# A nanobody against sporulation protein YabP

The target was sporulation protein YabP from Eubacteriales, possibly a single domain of it.

Target sequence: MEEKVKKPHSLQLENRNGLKMTGVTDVEAFDEECVTVYTDYGCLSISGSALHIDELNIKNGVLQISGEVSALVYSSKKSKEKGFLKRVFGA

Starting nanobody, numbered sequentially along the chain: QVQLVESGGGLVQAGDSLRLSCAASGRTERLLALGWFRQAPGKERERVASISWYSDRTDYADSVKGRFTISRDNAKRTLYLQMNTLKPEDTAVYYCAARDYRRNLYWGQGTQVTVSS

Structure prediction before any mutation:
């Protein structure tokens, strides 16, 4: 059994309007106010308004988001987001 | 854009099993989630099951838990619904749905499932 090496993770926010990330392992985009991102260093909750994913490449771990960002909160809890799949097909 | 085509519907007896398939084509690399919905005559369309495009996370409506299993094969771009222990109440048109990361929602044309007693 091989030990898992954590994927390096970085985050760059410009003008509270453009967010670029690496080391992304999964994304749960629900609406324009909240995007949840998973990394080997924790779960990142991105809060804001008019949030849109501009690019997503999970194989390379790259994510780009535009919109007004009001908060970025890391958590090591809630390893799964149970509400995403209930809401993802809503308006 | 993404196109979805369902297959595998039919007439079966109560207690039988049936497997639905949904073939996806187009810009499937943009997808976040896939799901199965159903609509019985005179009723609103309801979600049956959902699955993440990138993980094996799933969610089921209470009415089908333990009987239905959603799965996917990304290499074949195909979504599946295994329906076991079918009941007459499962009679409906079943639809495949997909949501992409630009929040576009795509629907198939539907496949009829009829469960007789």
């Amino acid at each position: 059994m091989e030990e898992k090496v954590k994927k390096p993770h970085s985050l760059q926010l410009e003008n509270r309007n453009g967010l670029k990330m690496t080391g992304v392992t999964d994304v749960e985009a629900f609406d324009e106010e909240c995007v949840t991102v998973y990394t080997d260093y924790g779960c990142l909750s991105i809060s804001g308004s008019a949030l849109h994913i501009d690019e997503l490449n999970i194989k390379n771990g790259v994510l780009q988001i535009s919109g007004e960002v009001s908060a970025l909160v890391y958590s090591s809890k809630k390893s799964k987001e149970k509400g995403f799949l209930k809401r993802v097909f809503g308006a | 854009q993404v196109q979805l085509v369902e297959s595998g519907g039919g007439l079966v007896q109560a207690g039988d099993s049936l497997r639905l398939s949904c073939a996806a084509s187009g810009r499937t690399e943009r997808l976040l989630a896939l799901g199965w919905f159903r609509q019985a005559p005179g009723k609103e369309r309801e979600r049956v099951a959902s699955i993440s495009w990138y993980s094996d996370r799933t969610d089921y409506a209470d009415s089908v838990k333990g009987r239905f299993t959603i799965s996917r094969d990304n290499a074949k771009r195909t979504l599946y619904l295994q329906m076991n222990t079918l009941k007459p109440e499962d009679t409906a048109v079943y639809y495949c749905a997909a949501r992409d990361y630009r929040r576009n929602l795509y629907w198939g044309q539907g496949t009829q499932v009829t469960v007789s007693s």

All structures and effects on binding described here came from computational prediction, not from laboratory experiments.

## CDR2 and CDR3 against the target's strands and helix

The first mutant changed Y to L at position 54, in CDR2, and was far superior to the starting design by the score. Y54 had packed against target L56 and I58. Leucine kept those contacts and also reached target D26 and V27, suggesting that its compact, branched side chain fitted this largely hydrophobic patch better than a ring. Nearby, binder R57 gained packing against target E28. This mutant became the reference, the design against which new replacements were judged.

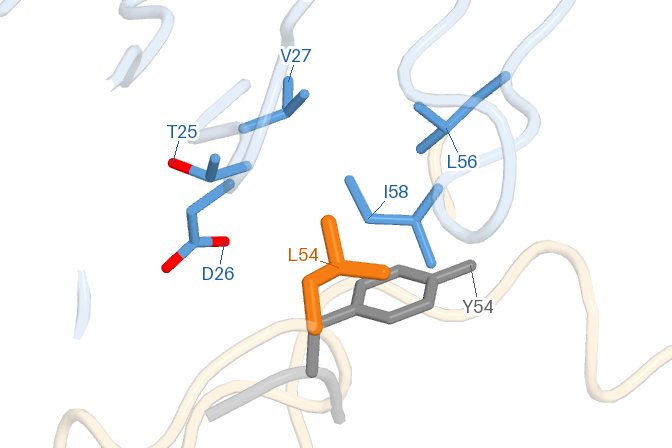
Y to L at position 54 near target D26, V27, L56 and I58, with the old side chain gray, the new one orange and target residues blue. Dashes in these pictures mark polar contacts in a single prediction; the text goes by what most predictions agree on, which may be fewer bonds.

Changing L back to Y at position 54, R to T at position 57 and R to K at position 99 made binding much less likely, by the model. In the reference, R57 formed salt bridges with target D26 and E28, which a short, neutral threonine could not reproduce. The mutant had no reliable bound structure, and the replacements could not be judged separately.

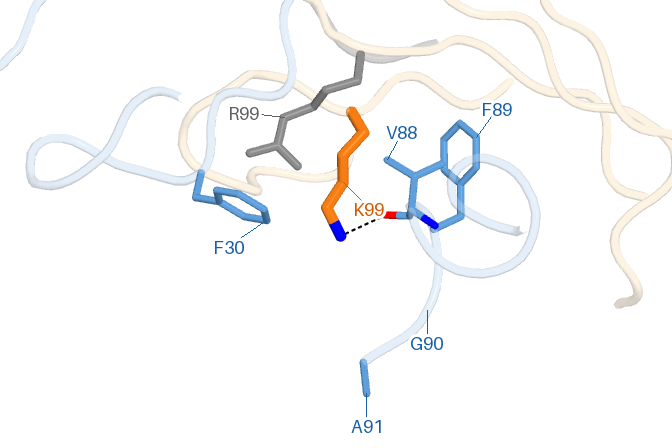
R to K at position 99, beside target F30, V88 and F89.

The next mutant combined S to L at position 52, L to S at position 54 and R to S at position 102. Predicted binding was greatly reduced, and the model could not place it with confidence. S52 had hydrogen-bonded to target D26, and R102 to the backbone of target I53. Leucine cannot donate a side-chain hydrogen bond, while serine at 54 offered little hydrophobic surface.

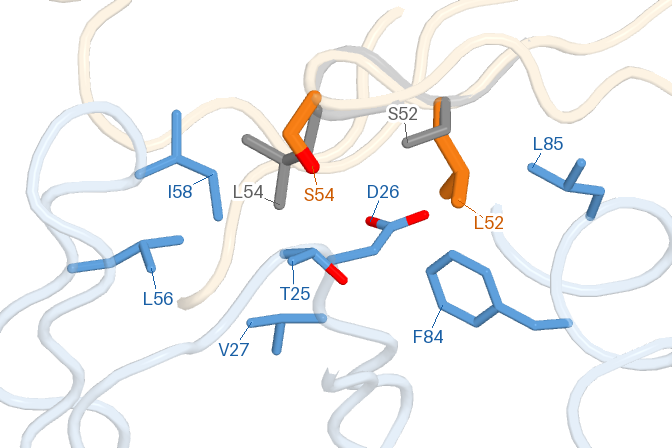
The replacements at 52 and 54, overlaid on the reference pose near target D26, V27, L56 and I58.

A related mutant, with S to L at position 52, L to D at position 54 and R to S at position 102, was also far inferior by the score. Its placement was equally unresolved. Aspartate would bring a negative charge beside target D26, although the shared replacements might have explained both results.

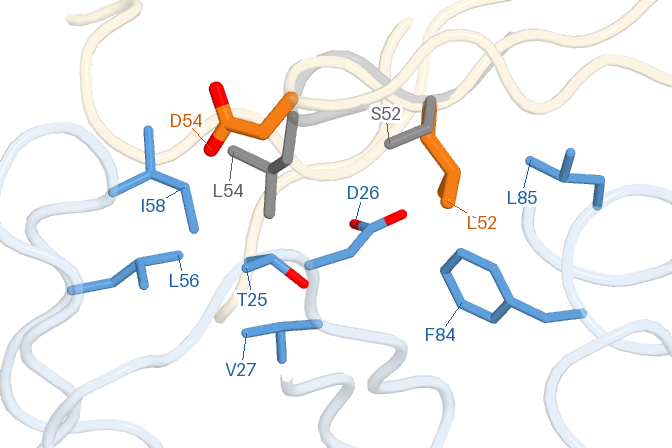
Leucine at 52 and aspartate at 54, superimposed on the reference pose by target D26, V27 and I58.

On its own, R to K at position 99 left predicted binding essentially unchanged. In CDR3, R99 had hydrogen-bonded to the backbones of target F30 and V88. Lysine lost contact with F30 but kept the V88 bond and the packing on target V88 and F89, so the F30 contact appeared dispensable. The reference retained arginine.

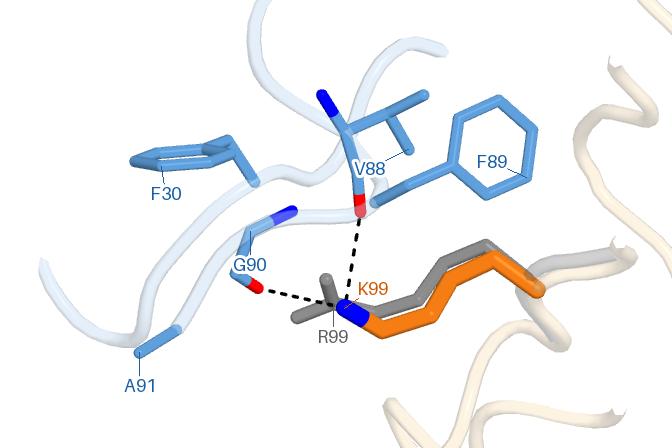
R to K at position 99, with target F30, V88, F89 and G90.

Together, S to D at position 52, S to R at position 55 and L to Y at position 105 were computed to be strongly unfavorable. No dependable complex emerged. Both serines had hydrogen-bonded to target D26, and L105 had rested on target F89. Aspartate at 52 might have repelled D26, and arginine at 55 might have crowded it.

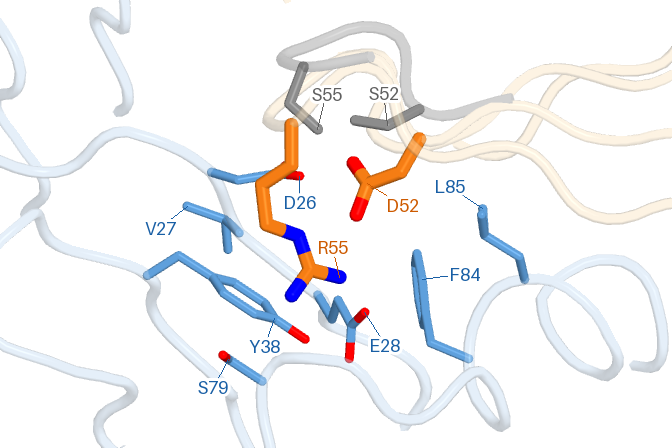
The replacements at 52 and 55, laid onto the reference pose near target D26, V27 and E28.

The mutant with L to W at position 34, L to I at position 54 and L to R at position 105 was expected to be a much weaker binder. Its binding position was uncertain. L34 had only grazed target F89, so bulky tryptophan may have disturbed the nanobody's own packing, while arginine would place a charge by that ring. Isoleucine's own effect remained unknown.

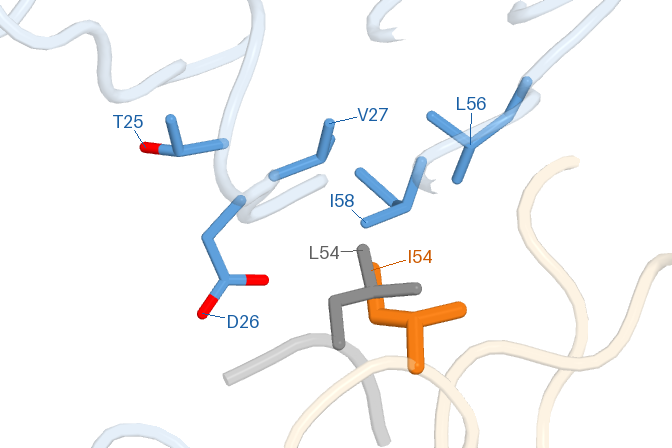
L to I at position 54, among target D26, V27, L56 and I58.

Predicted binding also fell sharply with S to D at position 52, L to F at position 54 and R to N at position 99, and no convincing pose was found. This combination again set an acid against target D26 and restored a ring at 54. Asparagine may also have been too short to reach the backbone of target V88.

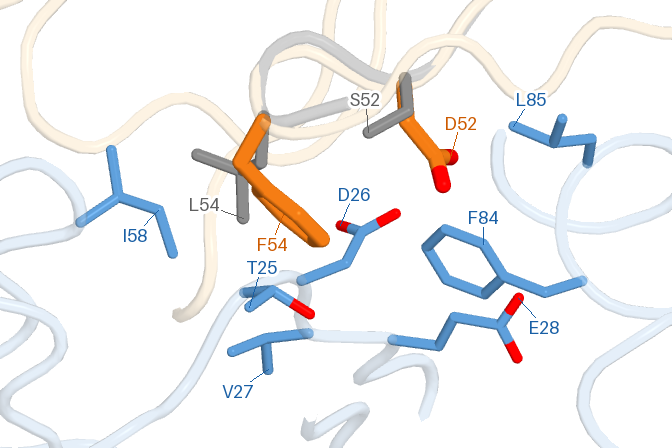
Aspartate at 52 and phenylalanine at 54, overlaid on the reference pose beside target D26, V27 and I58.

## Around the helix at target F84 to F89

A mutant carrying A to V at position 33, S to A at position 50 and R to K at position 99 was expected to be a much stronger binder. In CDR1, A33 had packed only on target V88, whereas valine also covered F84 and F89. Alanine at 50 gave up serine's hydrogen bond to the backbone of target L85 but packed on F84, L85 and F89. Binder R47 gained packing on target L85 and F89, and binder D59 lost its salt bridge with target K86.

Because lysine at 99 had been neutral alone, the gain probably reflected a better nonpolar fit at 33, 50 or both. All three replacements entered the reference.

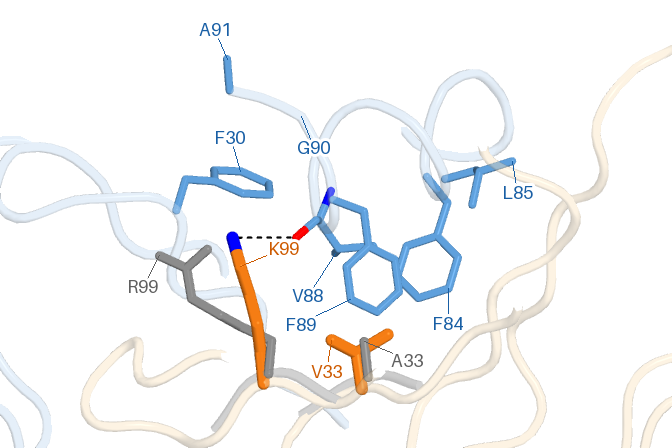
A to V at position 33 and R to K at position 99, near target F84, V88 and F89.

Reverting V to A at position 33, with R to T at position 57 and Y to F at position 101, was far inferior by the score. The model settled on no clear arrangement. Alanine would cover less of the helix, and threonine would forfeit R57's salt bridges and its hydrogen bond to target Y38. Phenylalanine could in principle have preserved Y101's packing on target I53 and L56.

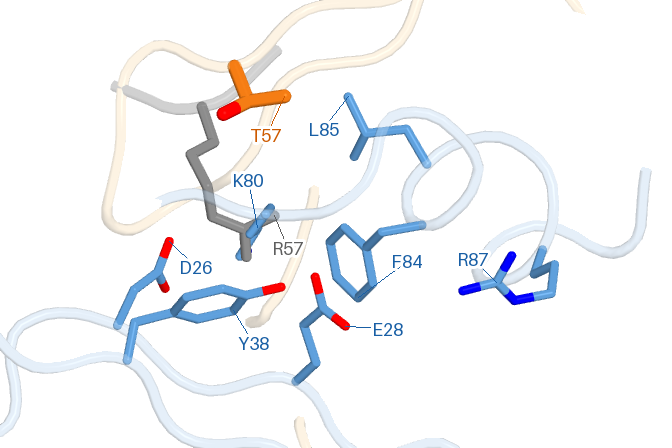
R to T at position 57, with target D26, E28, Y38 and F84.

With E to D at position 29, V to A at position 33 and L to D at position 54, the nanobody was far less likely to bind, by the model. It had no trustworthy pose. Binder E29 had made no consistent target contact, so reduced hydrophobic packing at 33 and 54 was the more plausible cause.

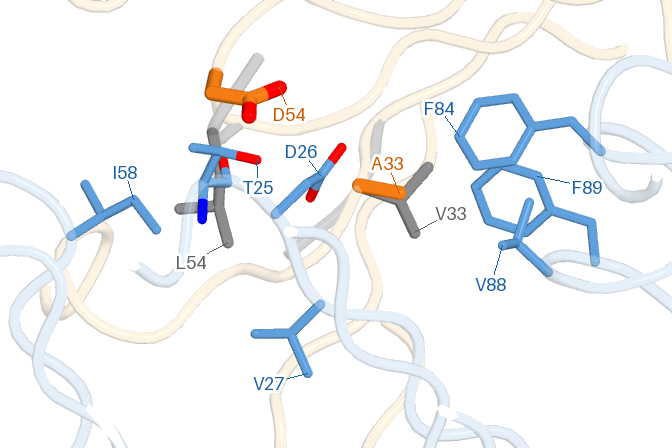
Alanine at 33 and aspartate at 54, placed on the reference pose near target D26, V27, F84 and F89.

Predicted binding improved with R to S at position 30, A to T at position 97 and N to G at position 104. Threonine packed on target F89 as alanine had, positions 30 and 104 made no persistent target contact before or after, and binder L105 lost its packing on F89. These contacts did not explain the gain. The mutant became the reference, with all three replacements kept.

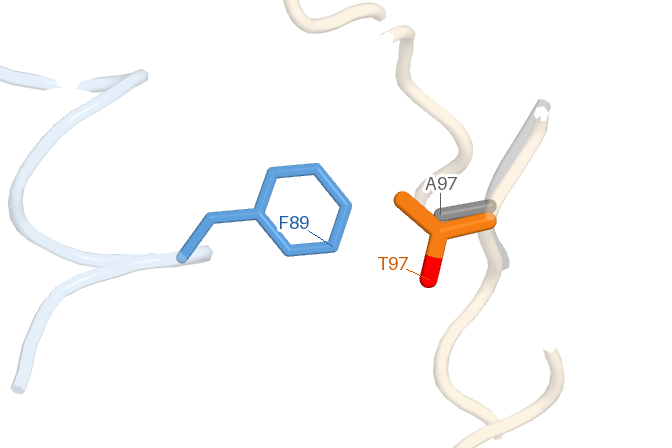
A to T at position 97, next to target F89.

## Binder positions 57, 59 and 101 and the surrounding interface

The combination of D to Y at position 59, K to I at position 99 and Y to E at position 101 was computed to be highly unfavorable. It could not be positioned reliably. D59 had hydrogen-bonded to the backbones of target F84 and L85, and K99 to that of V88. Both replacements put those bonds at risk, while glutamate would face the nonpolar target I53 and L56.

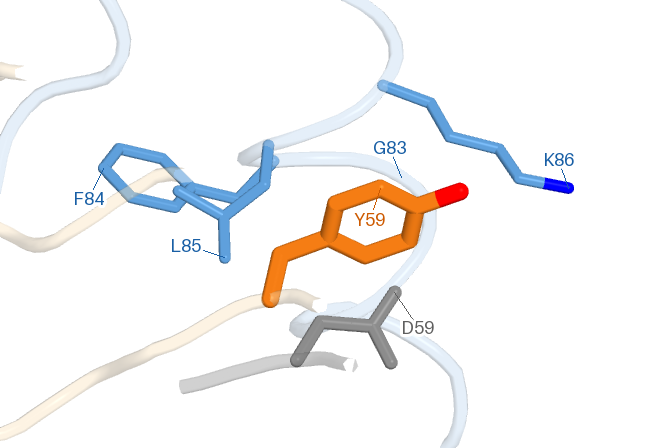
D to Y at position 59, beside target F84, L85 and K86.

Changing L to Y at position 54, R to I at position 57 and Y to F at position 101 greatly reduced predicted binding and left the pose in doubt. Tyrosine undid the earlier gain at 54, at least in sequence, and isoleucine offered no charge to pair with target D26 and E28.

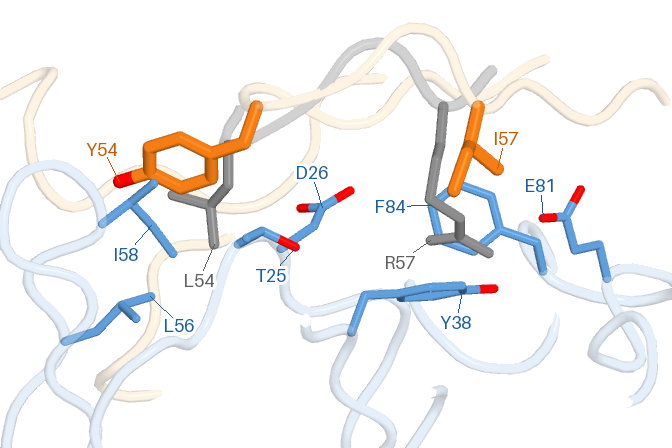
The replacements at 54 and 57, near target D26, Y38, I58 and F84.

A much weaker binder was expected from L to S at position 34, R to H at position 57 and Y to A at position 101. No credible complex was obtained. Histidine, shorter and usually neutral, was probably a poor substitute opposite the target's acids, and alanine removed the ring that had lain against target I53 and L56.

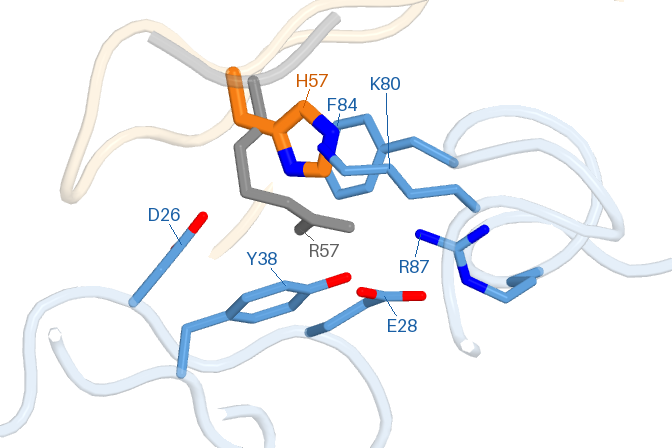
R to H at position 57, with target D26, E28 and Y38.

The mutant with I to V at position 51, R to V at position 57 and Y to D at position 101 was likewise far inferior by the score, with no well-defined placement. I51 had merely brushed target F84, so the lost charge at 57 and lost ring at 101 were likelier causes. Neither position had been tested alone.

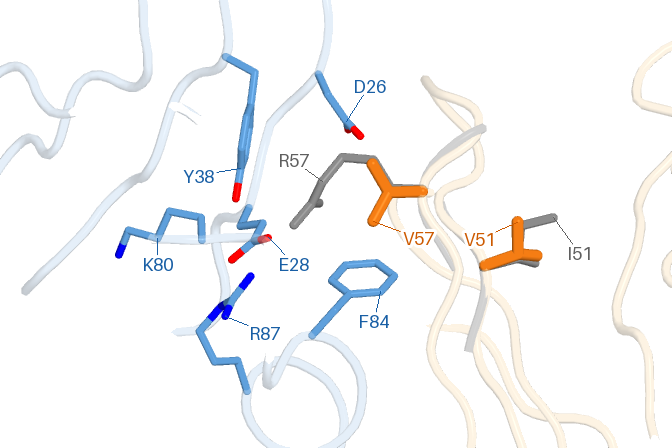
Valines at 51 and 57, superimposed on the reference pose near target D26, E28, Y38 and F84.

By itself, D to Y at position 59 greatly reduced predicted binding. Tyrosine still packed on target L85 but lost the packing on F84 and the hydrogen bonds to both backbones. Binder A50 also lost contact with target F84, and R47 with F89, although L105 regained F89. Aspartate's short carboxylate thus appeared to anchor the helix through its backbone NH groups.

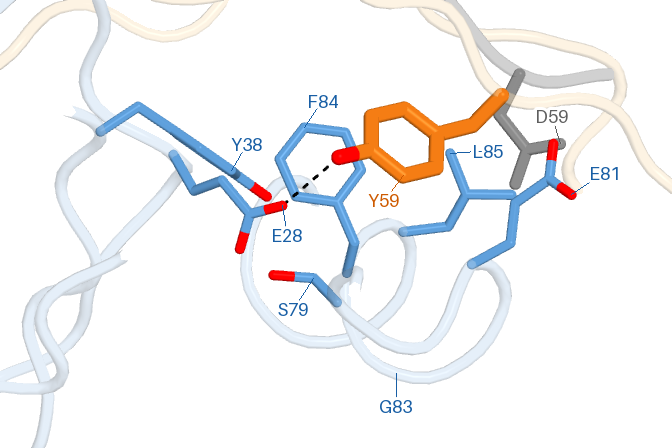
D to Y at position 59, near target G83, F84 and L85.

Introducing L to K at position 34, G to R at position 35 and S to G at position 52 made binding far less likely, by the model. The bound arrangement was undetermined. L34 and G35 had scarcely contacted target F89, and long charged side chains there may have disrupted the nanobody's packing. Glycine removed the hydroxyl that had bonded to target D26.

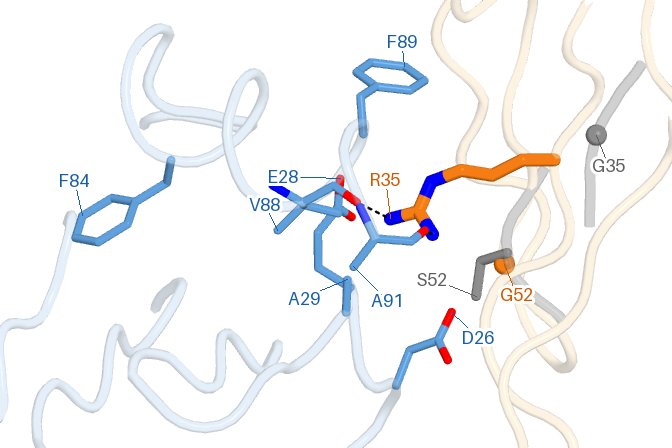
G to R at position 35 and S to G at position 52, with target D26, F84 and F89.

The replacements V to L at position 33, T to S at position 58 and D to T at position 59 were together computed to be strongly unfavorable. Leucine kept valine's partners, target F84, V88 and F89, while the faint contact at 58 moved from target F84 to E81. Threonine at 59 still packed on target F84 and L85 but hydrogen-bonded to the backbone of E81 instead of theirs. Losing those bonds, as with tyrosine, was a plausible cause, though not an isolated one.

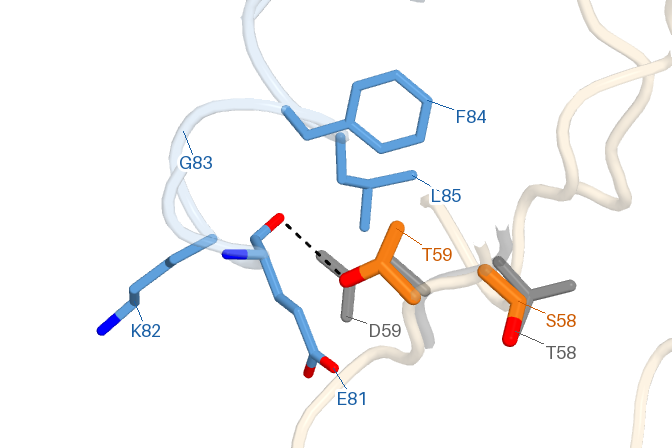
The replacements at 58 and 59, near target E81, F84 and L85.

## What YabP wants from a binder

The best design overall was the reference carrying S30, V33, A50, L54, T97, K99 and G104. It was far superior to the start by the score, with a confidently predicted interface.

Final sequence: QVQLVESGGGLVQAGDSLRLSCAASGRTESLLVLGWFRQAPGKERERVAAISWLSDRTDYADSVKGRFTISRDNAKRTLYLQMNTLKPEDTAVYYCTAKDYRRGLYWGQGTQVTVSS

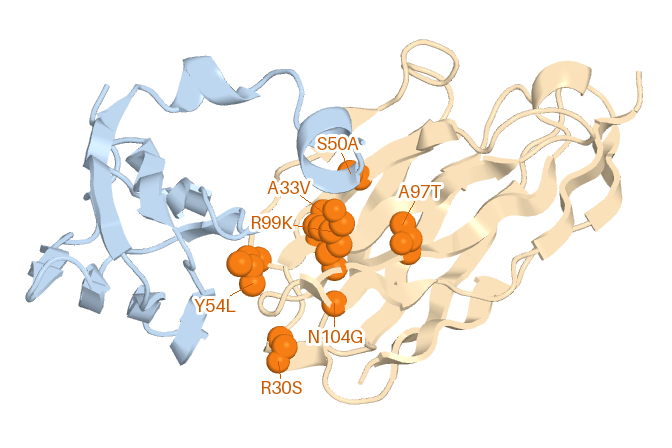
The final complex, with the target pale blue, the binder pale orange and side chains that differ from the start as orange spheres.

The predictions favored a compact nonpolar surface against target F84, L85, V88 and F89, supplied by binder V33 and A50 with support from F37, R47 and T97. They also favored hydrogen bonds to that helix's backbone, from aspartate at 59 and either lysine or arginine at 99.

Against target V27 and I58, leucine at binder position 54 was preferred to tyrosine. The best design met target D26 and E28 with S52, S55 and R57, target I53 and L56 with Y101, and target E32 with R103. Support for these residues was less direct, since they were changed only in combinations or, for R103, not at all.

The clearest choices to avoid, by the model, were tyrosines at 54 and 59. The predictions also disfavored combinations that put acids beside target D26, removed the positive charge at binder position 57, or brought charges onto the hydrophobic contacts.